Researcher: The target is an inositol monophosphatase family protein from Arcobacteraceae, with this sequence: MENITKAIIKSNLEIVEYIKNSLKEDDFTYTKQIGFGGDNSLKIDIFFEDIFIKNLKDFGNIFSEECGFIDNKKDITFIIDPLDGSNNFLSNIPYFGTSVAVKKSDEIIAGFVANMANKTLIYRSLDDEIKYFCLENKKEFQRIEHNSSKVAVFERGYKYPNICKNIDDKNVKFRVLGATALSLANARDFLFVIFKGDLREFDVEAGLFISRDLYIKKEEDIIFVTKYKEQFSIFKEIIKDF

The starting design is a 72-residue minibinder: KKYTFDNIEDLLDDEFENASEEVKKKYNTPDYRKVTLYYYYGKSGYYYYLEYFVNRKTGEVIPVRQKKLGKR

How does it sit on the target?

Modeller: Every structure and every shift in binding here is a computed prediction rather than a measurement. The binder's first strand runs along a target strand, with binder T36 and Y38 making backbone hydrogen bonds to target K218 and I216. Binder F5, L37 and Y39 gather around target F232, while Y39 and Y40 lie against target Y215. Binder Y47 meets target D213, and L69 meets target R212. Salt bridges join binder E9, R33, R56 and K67 to target K229, E219, E220 and E107, respectively.

Researcher: What does L37V/Y52T/R56H do to the binder?

Modeller: It is computed to be favorable and becomes the working design. The shorter V37 keeps target F232 but leaves K217. T52 drops the tyrosine's faint touch on target K217, H56 gives up the salt bridge to target E220, and binder T36 stops resting against target K218. These losses do not explain the gain, and no single change can take the credit.

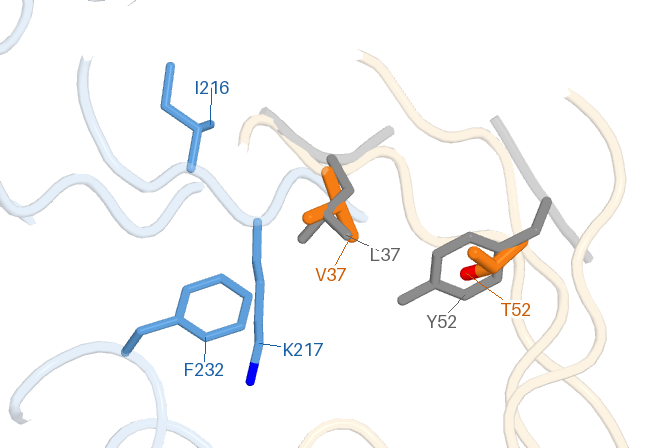
L37V and Y52T are shown near target I216, K217 and F232, with old side chains gray, new ones orange and target residues blue. These views use one predicted model apiece and draw its polar contacts as dashes; a bond that most other predictions lack is treated as absent in the text.

Researcher: And adding Y47K/K67H?

Modeller: That pair is computed to be strongly unfavorable, so the working design stays. Y47 lies against target D213 and K67 pairs with target E107, but the variant has no reliable placement. Histidine is mostly uncharged, so it may forfeit that salt bridge, while lysine at 47 may be repelled by nearby target arginines.

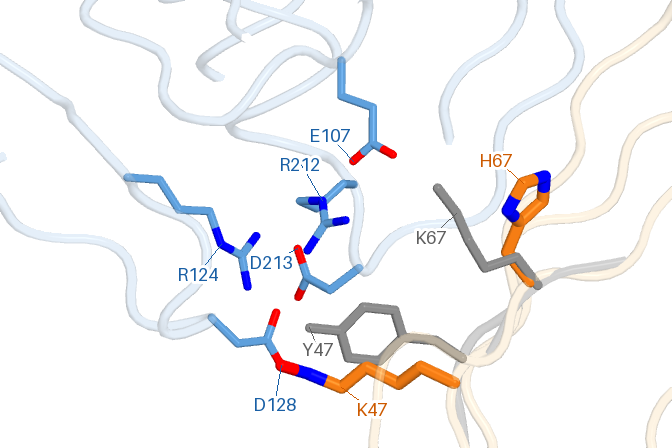
Y47K and K67H are shown with target E107, R124, D128, R212 and D213.

Researcher: How does A19V/V37L/Y47R fare?

Modeller: It too is computed to be highly unfavorable and is dropped. Beforehand, loop residue A19 has no lasting target contact, V37 touches target F232 and Y47 touches target D213. Afterward, the arrangement is too uncertain to read. Since the starting design accommodates leucine at 37, I suspect the positive charge at 47, though A19V could disturb the binder itself.

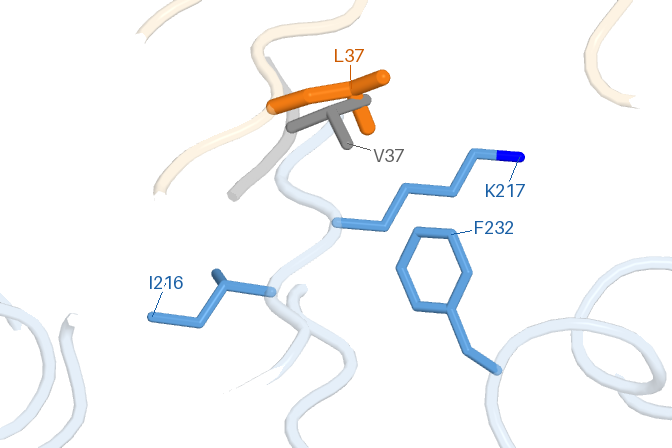
V37L is shown beside target I216, K217 and F232.

Researcher: What about F5E/G42E, both in loops?

Modeller: This variant is computed to be favorable, and both changes are carried forward. In place of F5 lying against target K217, E5 forms salt bridges with target K217 and K236, although binder D6 loses its own bridge to K236. Pairing with two lysines plausibly outweighs the like charge of target E219 nearby. Position 42 has no steady contact before or after, but its contribution cannot be separated.

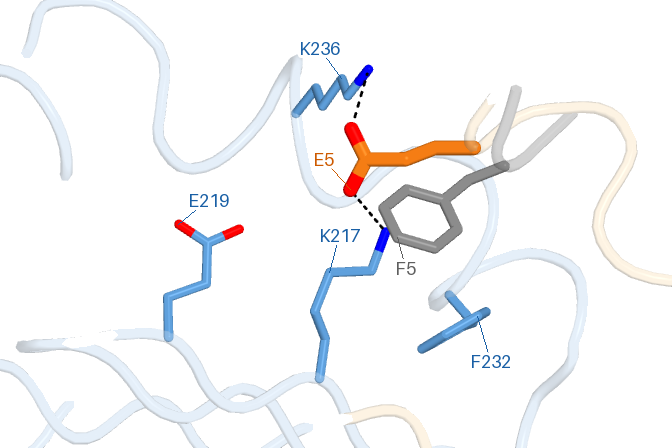
F5E is shown among target K217, E219, F232 and K236.

Researcher: What happens with V37L/H56R, which restores two starting residues?

Modeller: The result is computed to be about neutral, so the working design keeps V37 and H56. Leucine shifts the contact from target F232 to K217, and R56 regains target E220. Binder D6 recovers its bridge to target K236, but R33 sits near the like charge of target K217 and loses packing against E219, while binder Y47 leaves target R212. The gains and losses may cancel.

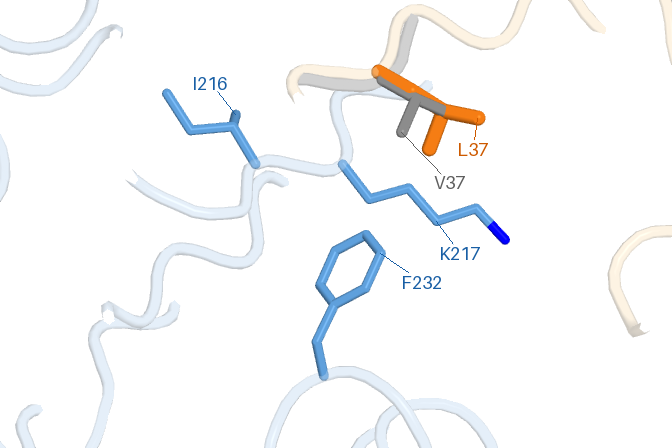
V37L appears with target I216, K217 and F232.

Researcher: And L12D/Y47R?

Modeller: It is computed to be unfavorable by a wide margin and is set aside. In the working design, Y47 hydrogen-bonds to target R124 and rests against R212 and D213. The variant cannot be placed with confidence, but arginine between those positive residues could be repelled. L12 makes no steady target contact, yet aspartate there could destabilize the binder's helix.

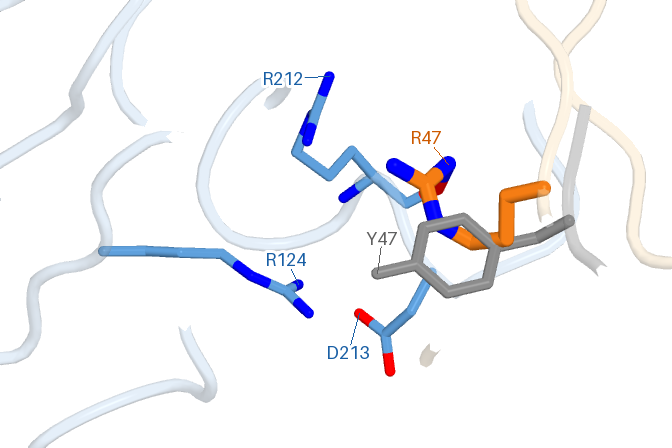
Y47R is shown with target R124, R212 and D213.

Researcher: Where does K34E/Y40I/L69V come out?

Modeller: Far behind: it is computed to be strongly unfavorable and is not kept. K34 only grazes target K218, E219 and E220, whereas Y40 lies against target Y215 with a backbone hydrogen bond, and L69 touches target R212. No dependable structure emerges for the variant. The smaller side chains at 40 and 69 may cover their partners less well.

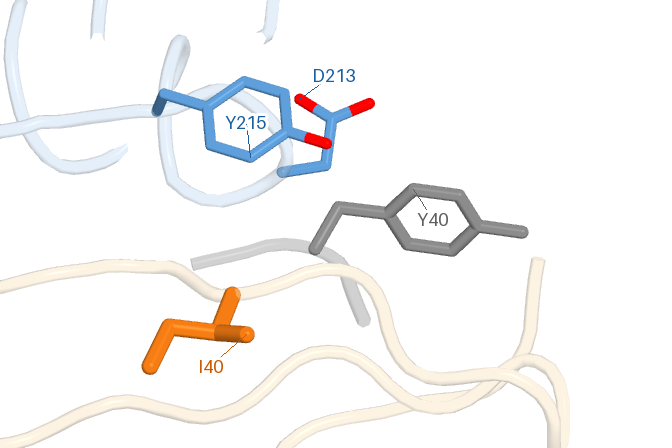
Y40I is shown near target D213 and Y215, with the variant laid onto the working design's pose.

Researcher: What does V35Q/Y39W do on the first strand?

Modeller: It is computed to be unfavorable, and the working design stands. Q35 keeps valine's contacts with target K217 and E219 and adds a hydrogen bond to E219. W39 keeps target Y215 and F232 and also reaches K229. However, binder V37 loses target F232, and the bridge to target K236 passes from binder E5 to D6. The larger side chains may unsettle their neighbors even as they add contacts.

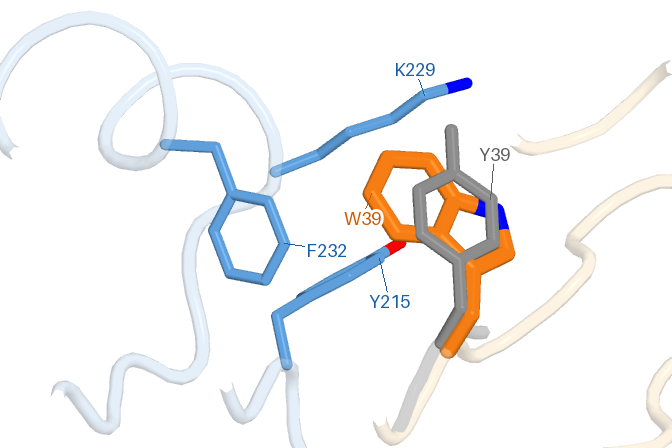
Y39W is shown against target Y215, K229 and F232.

Researcher: How about V35K/L69D?

Modeller: Those changes are computed to be very unfavorable and are left behind. V35 lies across target K217 and E219, and L69 against target R212, while their replacements have no trustworthy position. The new charges look complementary to E219 and R212, but these sites may prefer nonpolar contact with the carbon stems of the target's side chains.

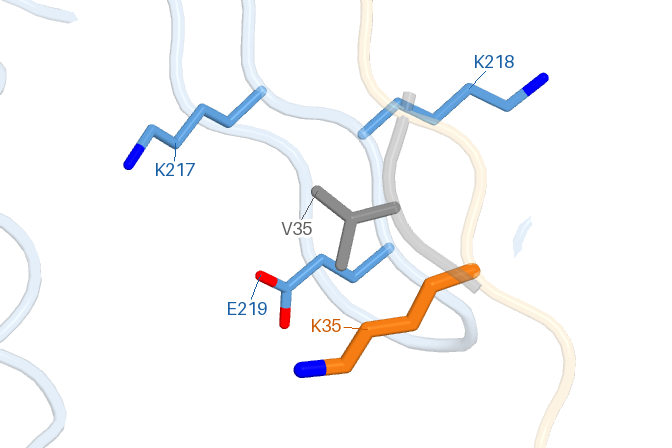
V35K is shown with target K217, K218 and E219.

Researcher: What comes of V37L/Y47N/H56R?

Modeller: This combination is computed to be favorable and becomes the working design. L37 again trades target F232 for K217, R56 bridges to target E220, and binder R33 loses packing against target E219. N47 keeps target D213 but gives up the tyrosine's contacts with R124 and R212. Because V37L/H56R alone is about neutral, the gain points to Y47N in this setting. A small, neutral, polar side chain may fit this charged patch more easily.

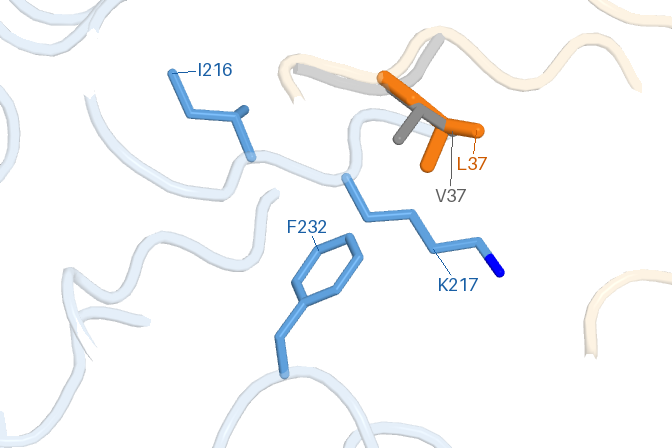
V37L is drawn next to target I216, K217 and F232.

Researcher: And E9L/L37D/Y41N?

Modeller: It is computed to be unfavorable, so none of it is retained. L9 exchanges a salt bridge with target K229 for contact with F232. D37 stays against target K217 and adds a salt bridge, while position 41 remains without a steady partner. Elsewhere, binder Y39 loses target F232, Y40 its hydrogen bond to target Y215, and N47 its contact with target D213. Binder K67 also nears the like charge of target R212. The new contacts apparently cannot offset this wider loosening.

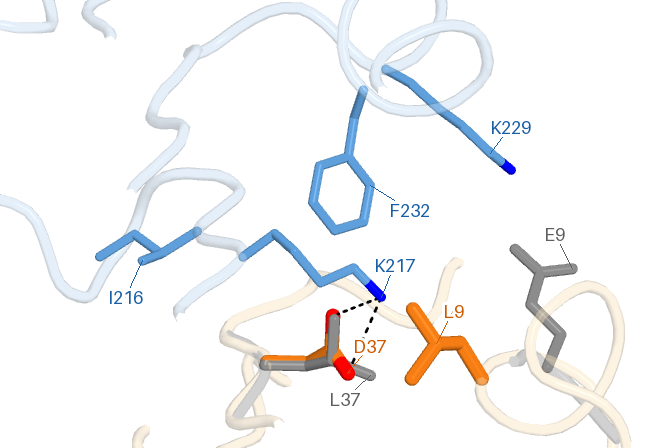
L37D and E9L are shown with target I216, K217, K229 and F232.

Researcher: What is the effect of E5V/Y38E?

Modeller: The effect is computed to be strongly unfavorable, and the variant is discarded. V5 makes a backbone hydrogen bond to target K217 but lacks the salt bridges to K217 and K236, and binder E9 loses target K229. E38 preserves the tyrosine's contacts with target R212 and I216, including the backbone pairing. The lost charge pairs are a likely cause, though removing the aromatic ring may also matter.

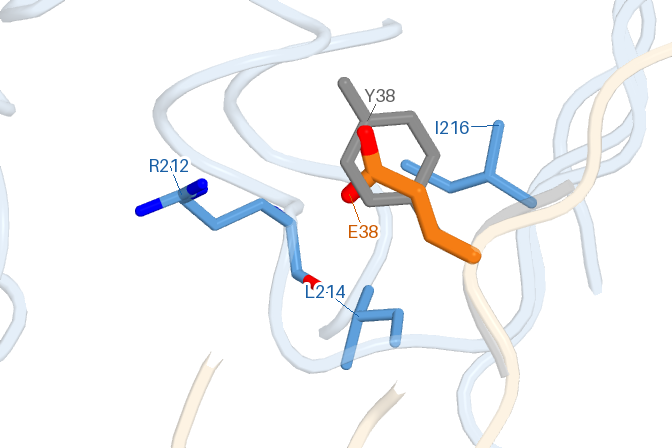
Y38E is shown beside target R212, L214 and I216.

Researcher: How does R33Y/R65D compare?

Modeller: Against the working design, it is computed to be highly unfavorable and is not adopted. R33 bridges to target E219, and R65, on the third strand, to target E107. The variant's contacts are uncertain, but tyrosine removes one positive charge and aspartate reverses the other, which probably suits neither glutamate.

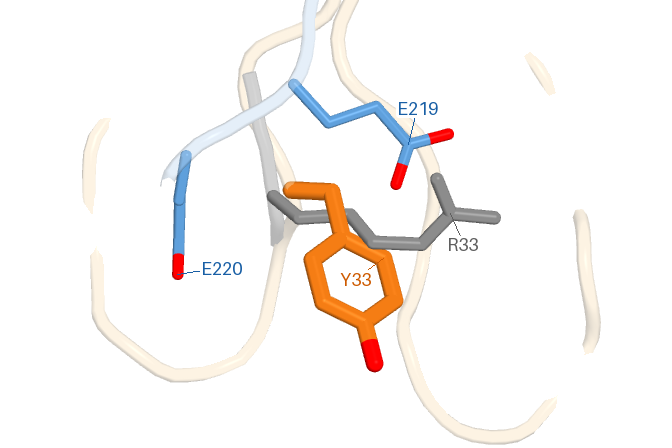
R33Y is shown near target E219 and E220, with the variant overlaid on the working design's pose.

Researcher: What about the loop changes R56T/R72Q?

Modeller: Together they are computed to be very unfavorable, so both arginines stay. R56 pairs with target E220 and R72 hydrogen-bonds to the backbone of target D213, whereas the variant has no convincing bound arrangement. Earlier working designs manage with histidine at 56, so losing that bridge alone seems an incomplete explanation. Threonine itself or the loss of R72 may contribute.

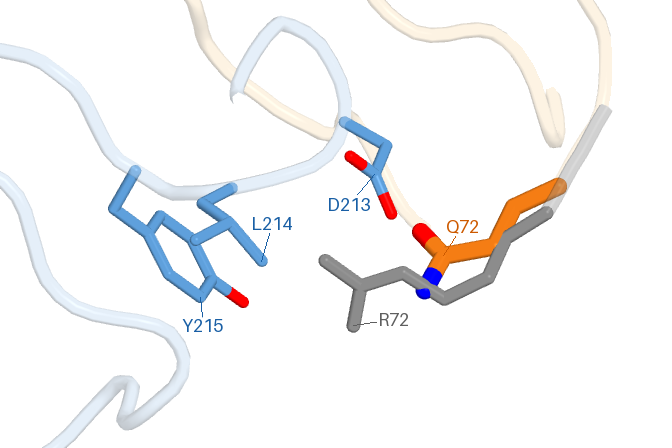
R72Q is shown with target D213, L214 and Y215.

Researcher: And E9D/Y40W/L69R?

Modeller: This set is computed to be strongly unfavorable and goes no further. The original residues meet target K229, Y215 and R212, respectively, and the new ones cannot be reliably located. Aspartate may fall short of the lysine, tryptophan may crowd the strand, and arginine would bring like charge toward R212.

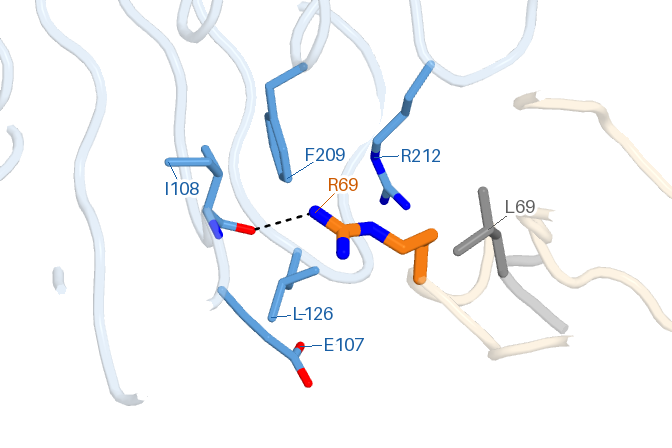
L69R is shown among target E107, I108, L126, F209 and R212.

Researcher: What does E5Q/T36L/L69H give?

Modeller: It is computed to be unfavorable by a large margin, leaving the working design in place. No credible placement shows the new contacts. Glutamine lacks the charge that E5 offers target K217 and K236, leucine at 36 might disturb the backbone pairing with target K218, and histidine may fit target R212 less well than L69 does.

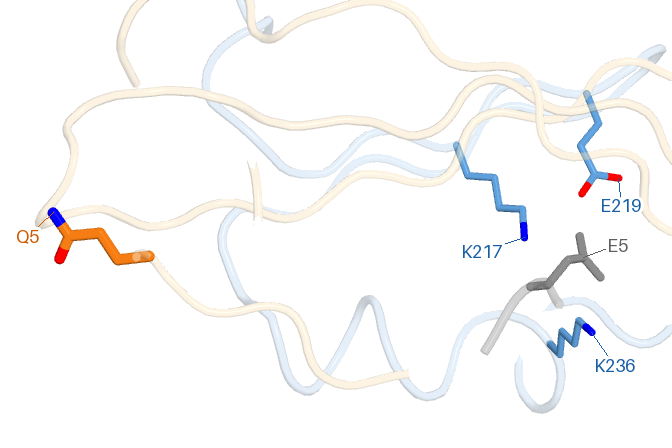
E5Q is shown with target K217, E219 and K236, with the variant superimposed on the working design's pose.

Researcher: Which design is best overall?

Modeller: The working design that emerges from V37L/Y47N/H56R: KKYTEDNIEDLLDDEFENASEEVKKKYNTPDYRKVTLYYYYEKSGYNYYLETFVNRKTGEVIPVRQKKLGKR

It differs from the start by F5E/G42E/Y47N/Y52T, since positions 37 and 56 return to their original residues. Its predicted binding is far better than the start's, and its interface is modelled with confidence.

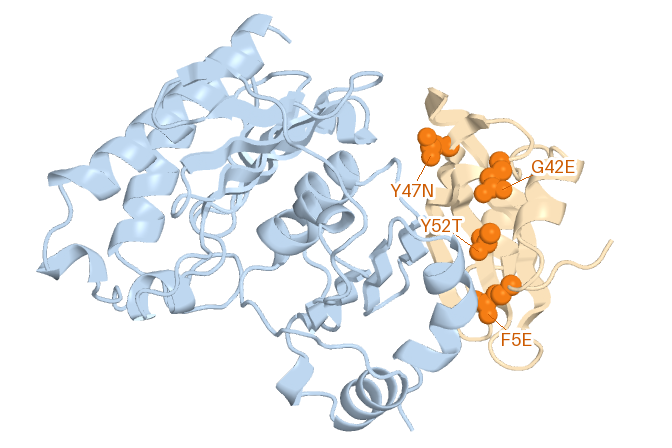
The whole final complex is shown with the target pale blue, the binder pale orange and side chains that differ from the start as orange spheres.

Researcher: What does this target want from a binder?

Modeller: The predictions favor a strand that pairs with target I216 and K218 through the backbones of binder Y38 and T36. Nonpolar and aromatic side chains support it: V35 and L37 against target K217, Y39 against target Y215 and F232, Y40 against target Y215, and Y38 and L69 against target R212. Valine also serves at 37.

Around that strand, they favor matched charges: binder glutamates at 5 and 9 for target K217, K236 and K229, and positive residues at 33, 65 and 67 for target E219 and E107. Binder R56 pairs with target E220, though histidine is tolerated. Beside target D213, they favor a neutral asparagine at binder position 47, with R72 reaching the target backbone.

They disfavor variants that put positive charge at binder position 47, replace L69, enlarge 39 or 40 to tryptophan, or strip several salt bridges. Those changes all come with others, so each warning is an inference.